Shaping a nanobody against a Sigma-70-like protein

A lone tryptophan stands out in a helical patch of the Sigma-70-like protein from Dinghuibacter, among other aromatic, aliphatic and polar side chains. The binder is a nanobody, with three variable loops, CDR1 to CDR3. All structures here are models, and computation, not experiment, decides whether a substitution strengthens, weakens or preserves binding.

Target sequence: MPDGQLVALLVKGDFAAYGQLIRRHQLLINKLGFVLTGDRKRASELVVATLMVLWTEREKVKDTIPFPCYLLELIVRLHKRNPPYLSDN

Starting nanobody: QVQLVETGGGLVQAGGSLRLSCATSGFLGNLFFAGWYRQAPGKERELVASIIVGVLIIYADSVKGRFTISRDNAKNTISLEMNSLKPDDTAVYYCNIRLPKDVNRSNWGQGTQVTVSS

Predicted structure:
């Protein structure tokens, strides 16, 4: 199934489509996390945060650009914010 | 709204094993994001293992090959099987779960102490 079809399902809350997109692009996401942080521990934490935000903001996923480009925009945005996007404590 | 209960901590000799469990008192169903974190005295809390149910498992490098995170199919629980324990694994271990309806709110348990003696 092409990324575009999976994104359409993701936007509608389809968890299986979410999983397929992540598995398909897992190497890219992991590489981006490491390139941005320079540290495998910090990279893993950034990747987890990015995947959480992908789900929470799924209705905002852009269908006008390739999904890998959206992932890049998202992980860079989260990395630049420095404080966690998620309100943990 | 979900309450978490960590169990399975204790004192163990180096090379030993423990199994931690994280049970929820709330929703019995799909967990989107769950993980185990640990905090040793004087250190920051760090990710040990994370599971996105049905999607992906991530381990910290320091525990890879020794620890296994899993979901119990018969129960709505997340477990951490810890083998070949080292004194450096000594910490309070916390379960963390984020639910689909409240992903911005992290649910933490009180933690369970794991102490590994040499």

Residues are numbered sequentially along each chain, without an antibody numbering scheme. Substitutions are always in the nanobody, and each mutant is compared with the parent, the best design so far. The starting design cannot be placed reliably on the target.

What happens when R98V puts a small hydrophobic residue in CDR3?

Prediction: The mutant scores below the parent. Neither settles into a trustworthy pose, so contacts cannot explain the difference.

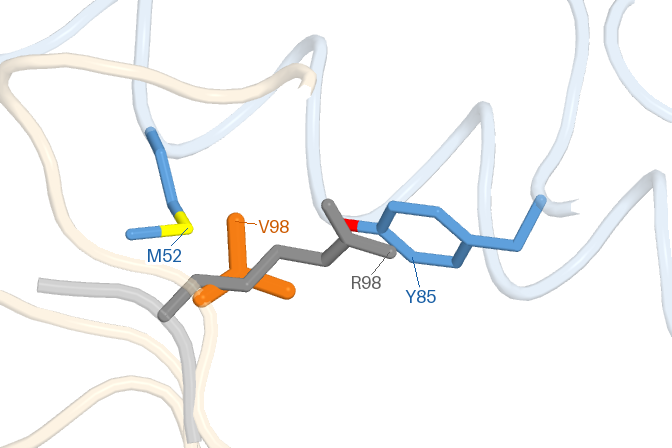
R98V near target M52 and Y85, with the old binder overlaid on the new pose; close-ups show old side chains gray, new ones orange and target residues blue. Each close-up shows one of several predicted models, with close polar atoms joined by dashes; the discussion ignores those that don't recur across predictions.

How does N30D, an amide exchanged for an acid in CDR1, fare?

Prediction: It scores far above the parent and replaces it. A credible complex emerges, with D30 against target F15. An aromatic ring is no obvious partner for a carboxylate, so the benefit may be indirect, perhaps through loop shape.

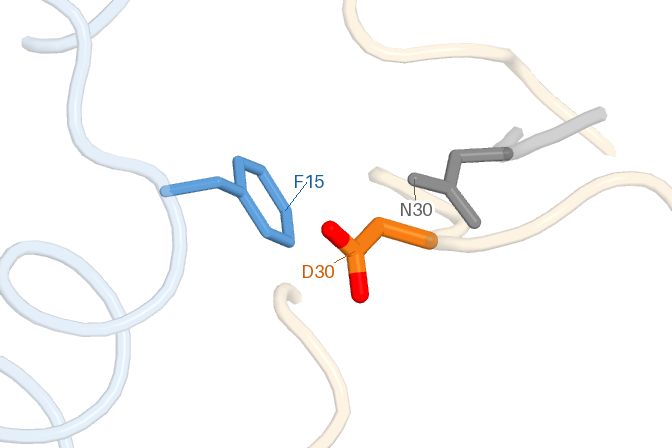
N30D beside target F15.

What about a hydrophobic side chain there, D30I?

Prediction: Binding is expected to weaken. Isoleucine still meets target F15, but nanobody V55 loses target I22 and nanobody R98 loses target M52. Touching the ring is evidently not enough, and D30 stays.

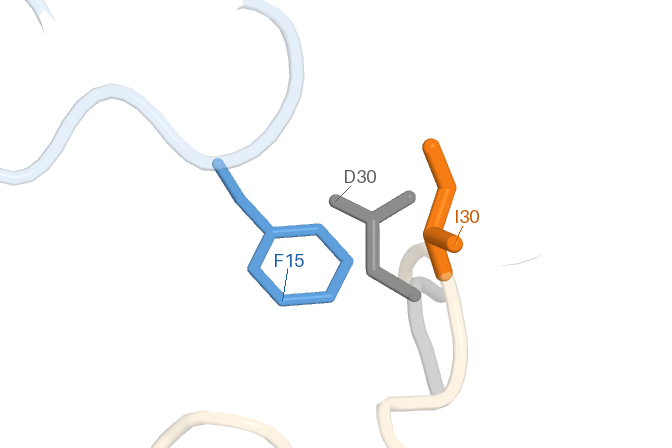
D30I beside target F15.

What does V103P do in CDR3?

Prediction: It is advantageous in the model and is carried forward. Valine rested on target M52, whereas proline covers both M52 and T56. Nanobody N104 also reaches M52 as R98 lets go. The nonpolar ring may fit this helix surface while stiffening the loop.

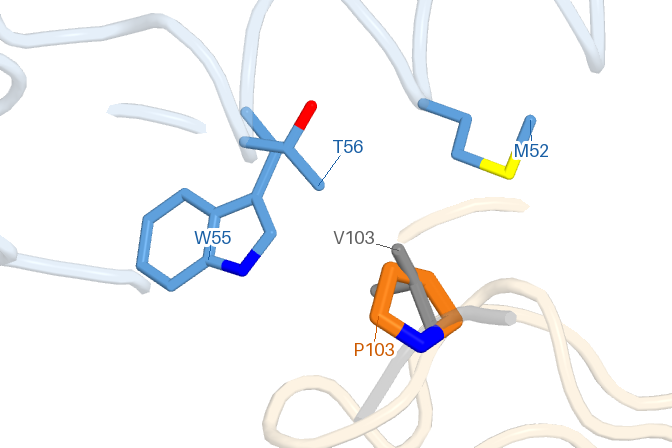
V103P with target M52, W55 and T56.

How does the smaller, neutral serine of D30S compare?

Prediction: This mutant falls far below the parent. Aspartate lay against target F15, but with serine the whole pose becomes uncertain. As with the original asparagine, polarity alone seems insufficient.

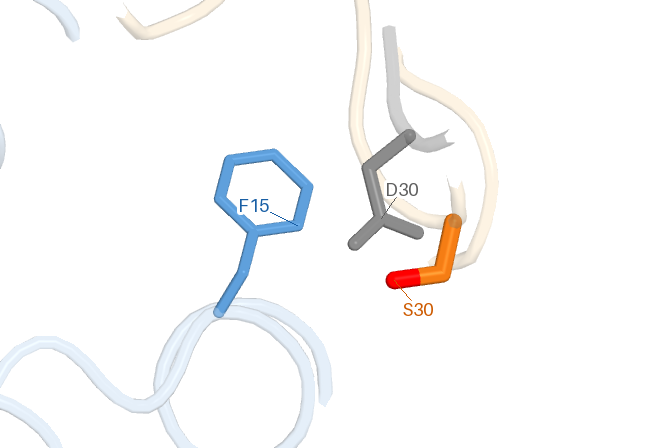
D30S near target F15, with the mutant overlaid on the earlier pose.

What follows from combining L56M in CDR2 with N104G in CDR3?

Prediction: The pair is predicted to bind more tightly, and both enter the parent. Leucine only skimmed target I22, Q26, N30, V47 and L51, while the flexible methionine settles against Q26. Glycine gives up most of the asparagine's contact with target M52. Neither substitution can be credited separately.

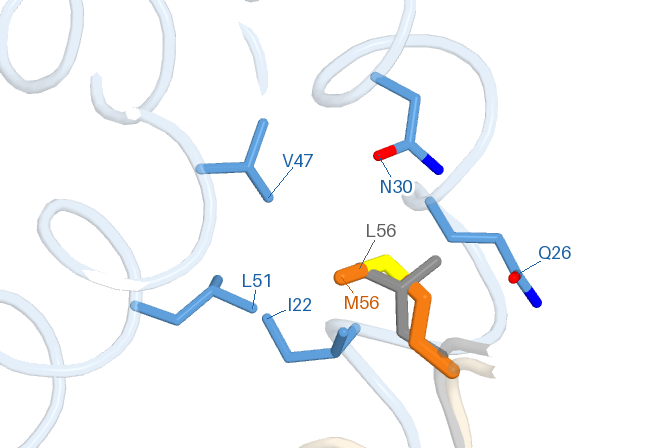
L56M with target I22, Q26, N30, V47 and L51.

What if F32N replaces an aromatic ring in CDR1 with an amide?

Prediction: The computed damage is severe. Phenylalanine nestled among target Y18, V48, L51 and M52, but asparagine meets only F15, and the pose shifts. Nanobody F33 picks up target F15, M52 and W55, while nanobody D30, I52 and V53 lose contacts. A small polar group probably cannot fill this hydrophobic space.

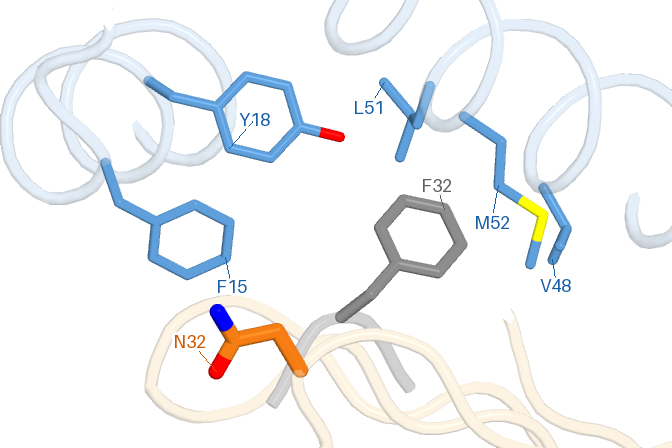
F32N with target F15, Y18, V48, L51 and M52.

How does D30I behave in the current parent?

Prediction: It scores below this parent too. Contact with target F15 persists and nanobody M56 gains target L51, but nanobody V55 slips off target G19. In both backgrounds the substitution disturbs a CDR2 contact, suggesting an effect beyond its own loop.

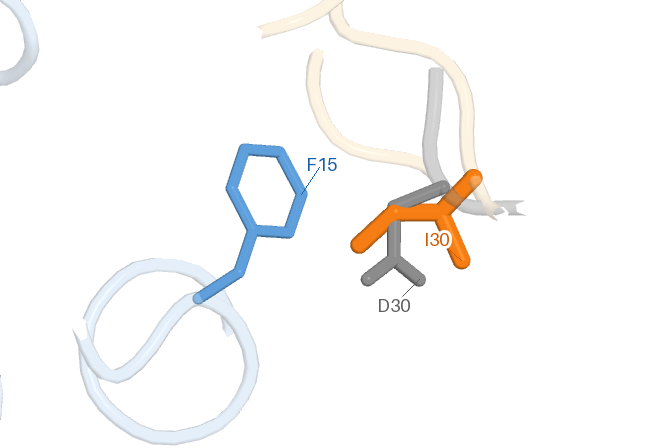
D30I in the updated design, beside target F15.

What is the effect of F32L, which keeps that CDR1 position hydrophobic?

Prediction: Much weaker binding is expected. Leucine retains target Y18 and M52 but trades V48 and L51 for F15 and W55. Nanobody F33, I52 and V53 gain contacts, while P103 loses target M52. Together with the asparagine result, this suggests that the ring's size and flat shape matter.

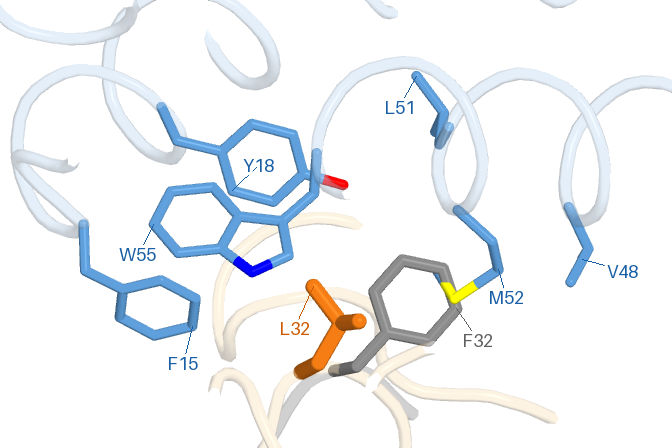
F32L with target F15, Y18, V48, L51, M52 and W55.

Where does D30E in CDR1, paired with M56L in CDR2, lead?

Prediction: The double mutant scores far below the parent. No dependable pose remains, leaving the former contacts with target F15 and Q26 in doubt. Leucine at 56 worked in earlier complexes, which casts suspicion on the longer acid, but the two effects are not separated.

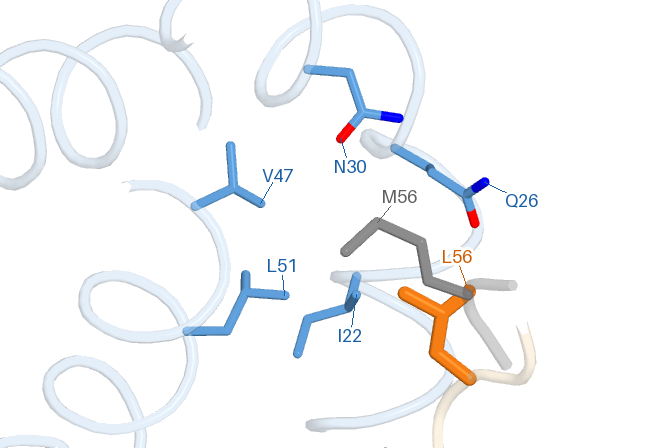
M56L with target I22, Q26, N30, V47 and L51.

How does CDR3 respond to the acid introduced by P103D?

Prediction: The substitution is predicted to be highly damaging. Proline sat snugly on target M52 and T56, whereas aspartate only grazes them, and nanobody V55 loses target G19. A charged group probably suits this largely nonpolar spot poorly.

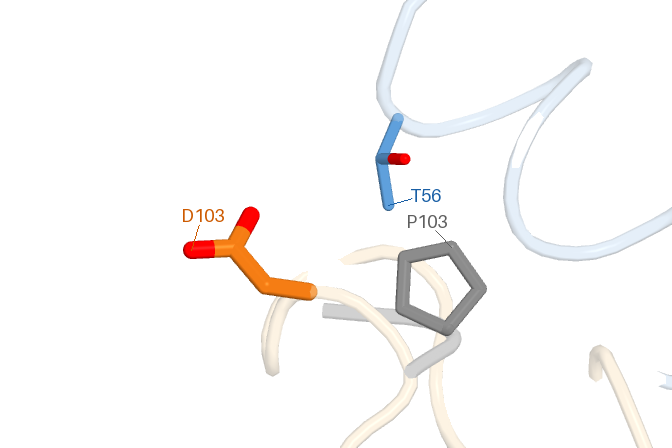
P103D near target T56, with the old binder overlaid on the new pose.

And a positive charge in CDR2, from M56R?

Prediction: The parent scores far above this mutant. Methionine leaned on target Q26, but with arginine the nanobody cannot be positioned reliably. Both leucine and methionine allow a complex, so arginine's bulk or charge may be a poor match near target V47 and L51.

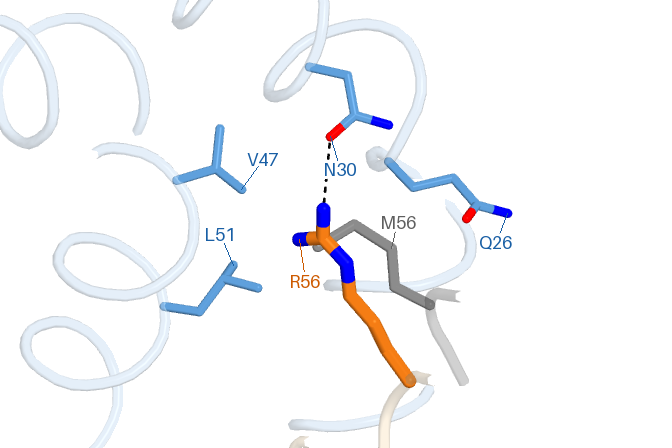
M56R with target Q26, N30, V47 and L51.

What comes of making I58V in CDR2 together with R98E in CDR3?

Prediction: Modelled binding is much weaker. The shorter valine nearly loses isoleucine's contact with target S44. Glutamate brushes target M52 where arginine brushed V48, and nanobody V53 gains target I22. The lost packing, the charge reversal or both could be responsible.

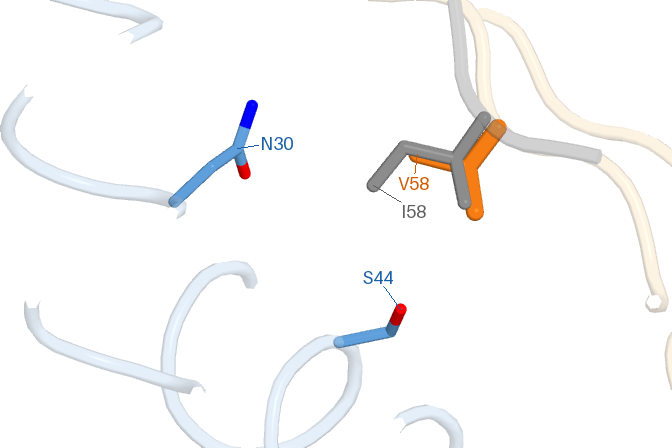
I58V with target N30 and S44.

How does lysine compare with proline in CDR3, in P103K?

Prediction: It scores far below the parent. Lysine leaves target M52 and scarcely reaches T56, and nanobody V55 again loses target G19. A new hydrogen bond from nanobody S106 to target D88 does not compensate. With both charges disfavored, compact nonpolar packing seems to be what counts.

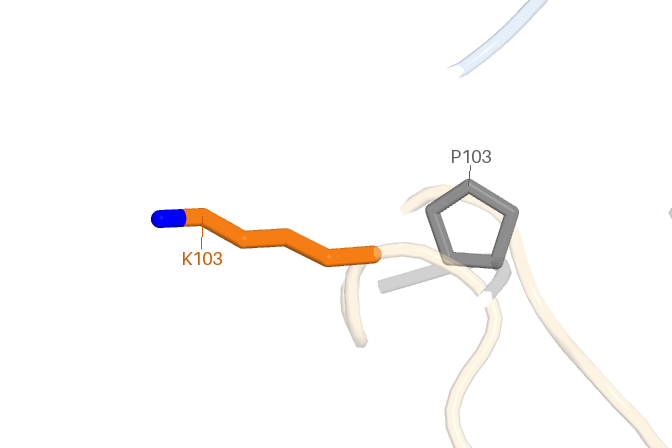
P103K, with the old binder overlaid on the new pose and no target residue close enough to draw.

What does one extra carbon do in CDR2, with V55L?

Prediction: The mutant is predicted to bind far more weakly. Valine fitted against target G19, I22 and R23, while leucine meets Y18 and G19 in a shifted pose. Glycine lets a partner approach the helix closely, and the longer side chain may spoil that fit.

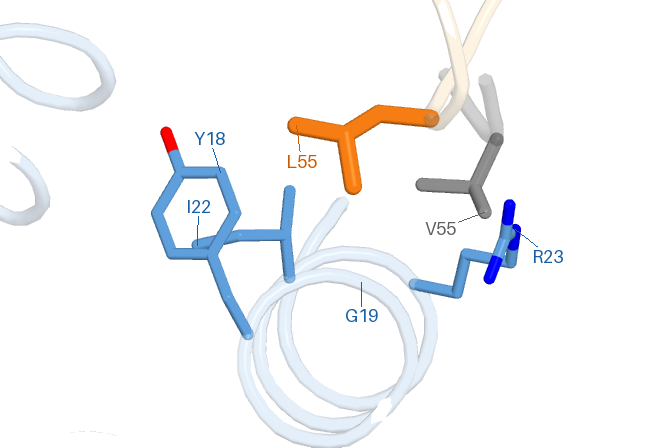
V55L with target Y18, G19, I22 and R23.

What about R98Q, which leaves this CDR3 position polar but uncharged?

Prediction: It scores below the parent. A faint contact with target V48 gives way to an equally faint one with M52, which explains little. Every mutant lacking this arginine has scored lower, so its length or charge may help indirectly.

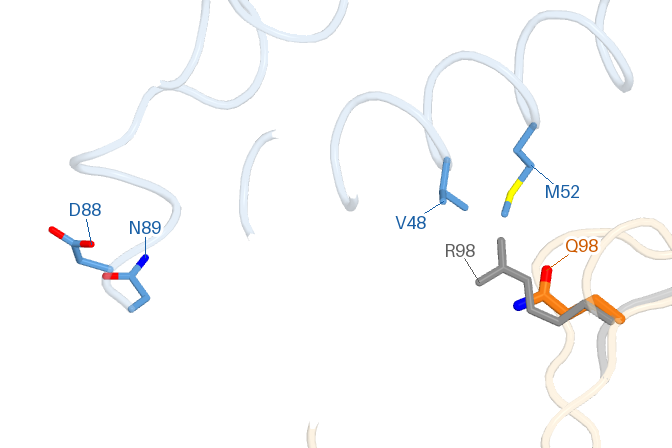
R98Q with target V48, M52, D88 and N89.

How does L31N, a polar substitution in CDR1, turn out?

Prediction: The model finds it strongly damaging. Both leucine and asparagine make only glancing contact with target F15, so the interface offers no explanation. Leucine may instead support the loop carrying D30 and F32.

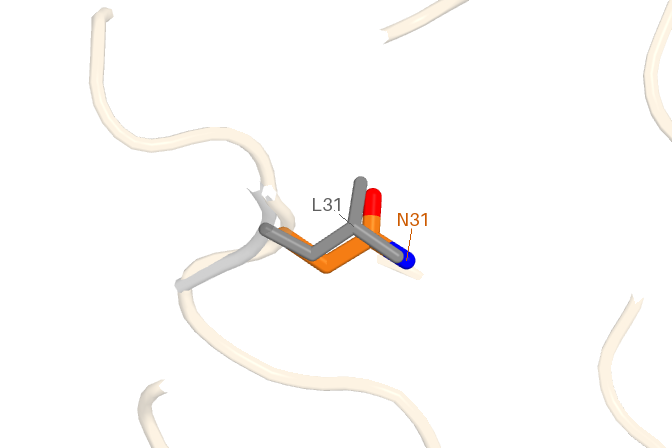
L31N, with no target residue close enough to draw.

The best design carries N30D, L56M, V103P and N104G. It scores far above the start and has a confidently predicted interface.

Final nanobody: QVQLVETGGGLVQAGGSLRLSCATSGFLGDLFFAGWYRQAPGKERELVASIIVGVMIIYADSVKGRFTISRDNAKNTISLEMNSLKPDDTAVYYCNIRLPKDPGRSNWGQGTQVTVSS

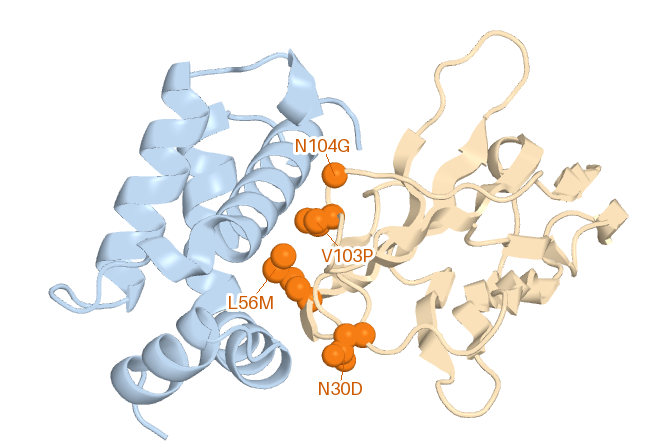
The final complex, with the target pale blue, the nanobody pale orange and side chains that differ from the start as orange spheres.

The predictions favor close, mostly hydrophobic packing on the target's helices. CDR1 does best with phenylalanine at 32, set among target Y18, V48, L51 and M52, with aspartate at 30 beside target F15 and leucine at 31. CDR2 favors a small valine at 55 over target G19, I22 and R23. Methionine at 56 and isoleucine at 58 meet target Q26 and S44, though the evidence for them rests largely on paired substitutions. CDR3 favors proline at 103 on target M52 and T56, and arginine at 98.

Other modelled contacts went untested. Nanobody F33 and I52 lie against target V48, and nanobody V53 against target F15 and Y18. Nanobody P100 rests on target F15 and W55, with a backbone hydrogen bond to that tryptophan. Framework D61 forms a salt bridge with target R40, which also has the like charge of nanobody K64 nearby.

The models argue against replacing D30 or L31, shrinking the ring at 32, lengthening the valine at 55, placing arginine at 56, removing it from 98, or putting either charge at 103.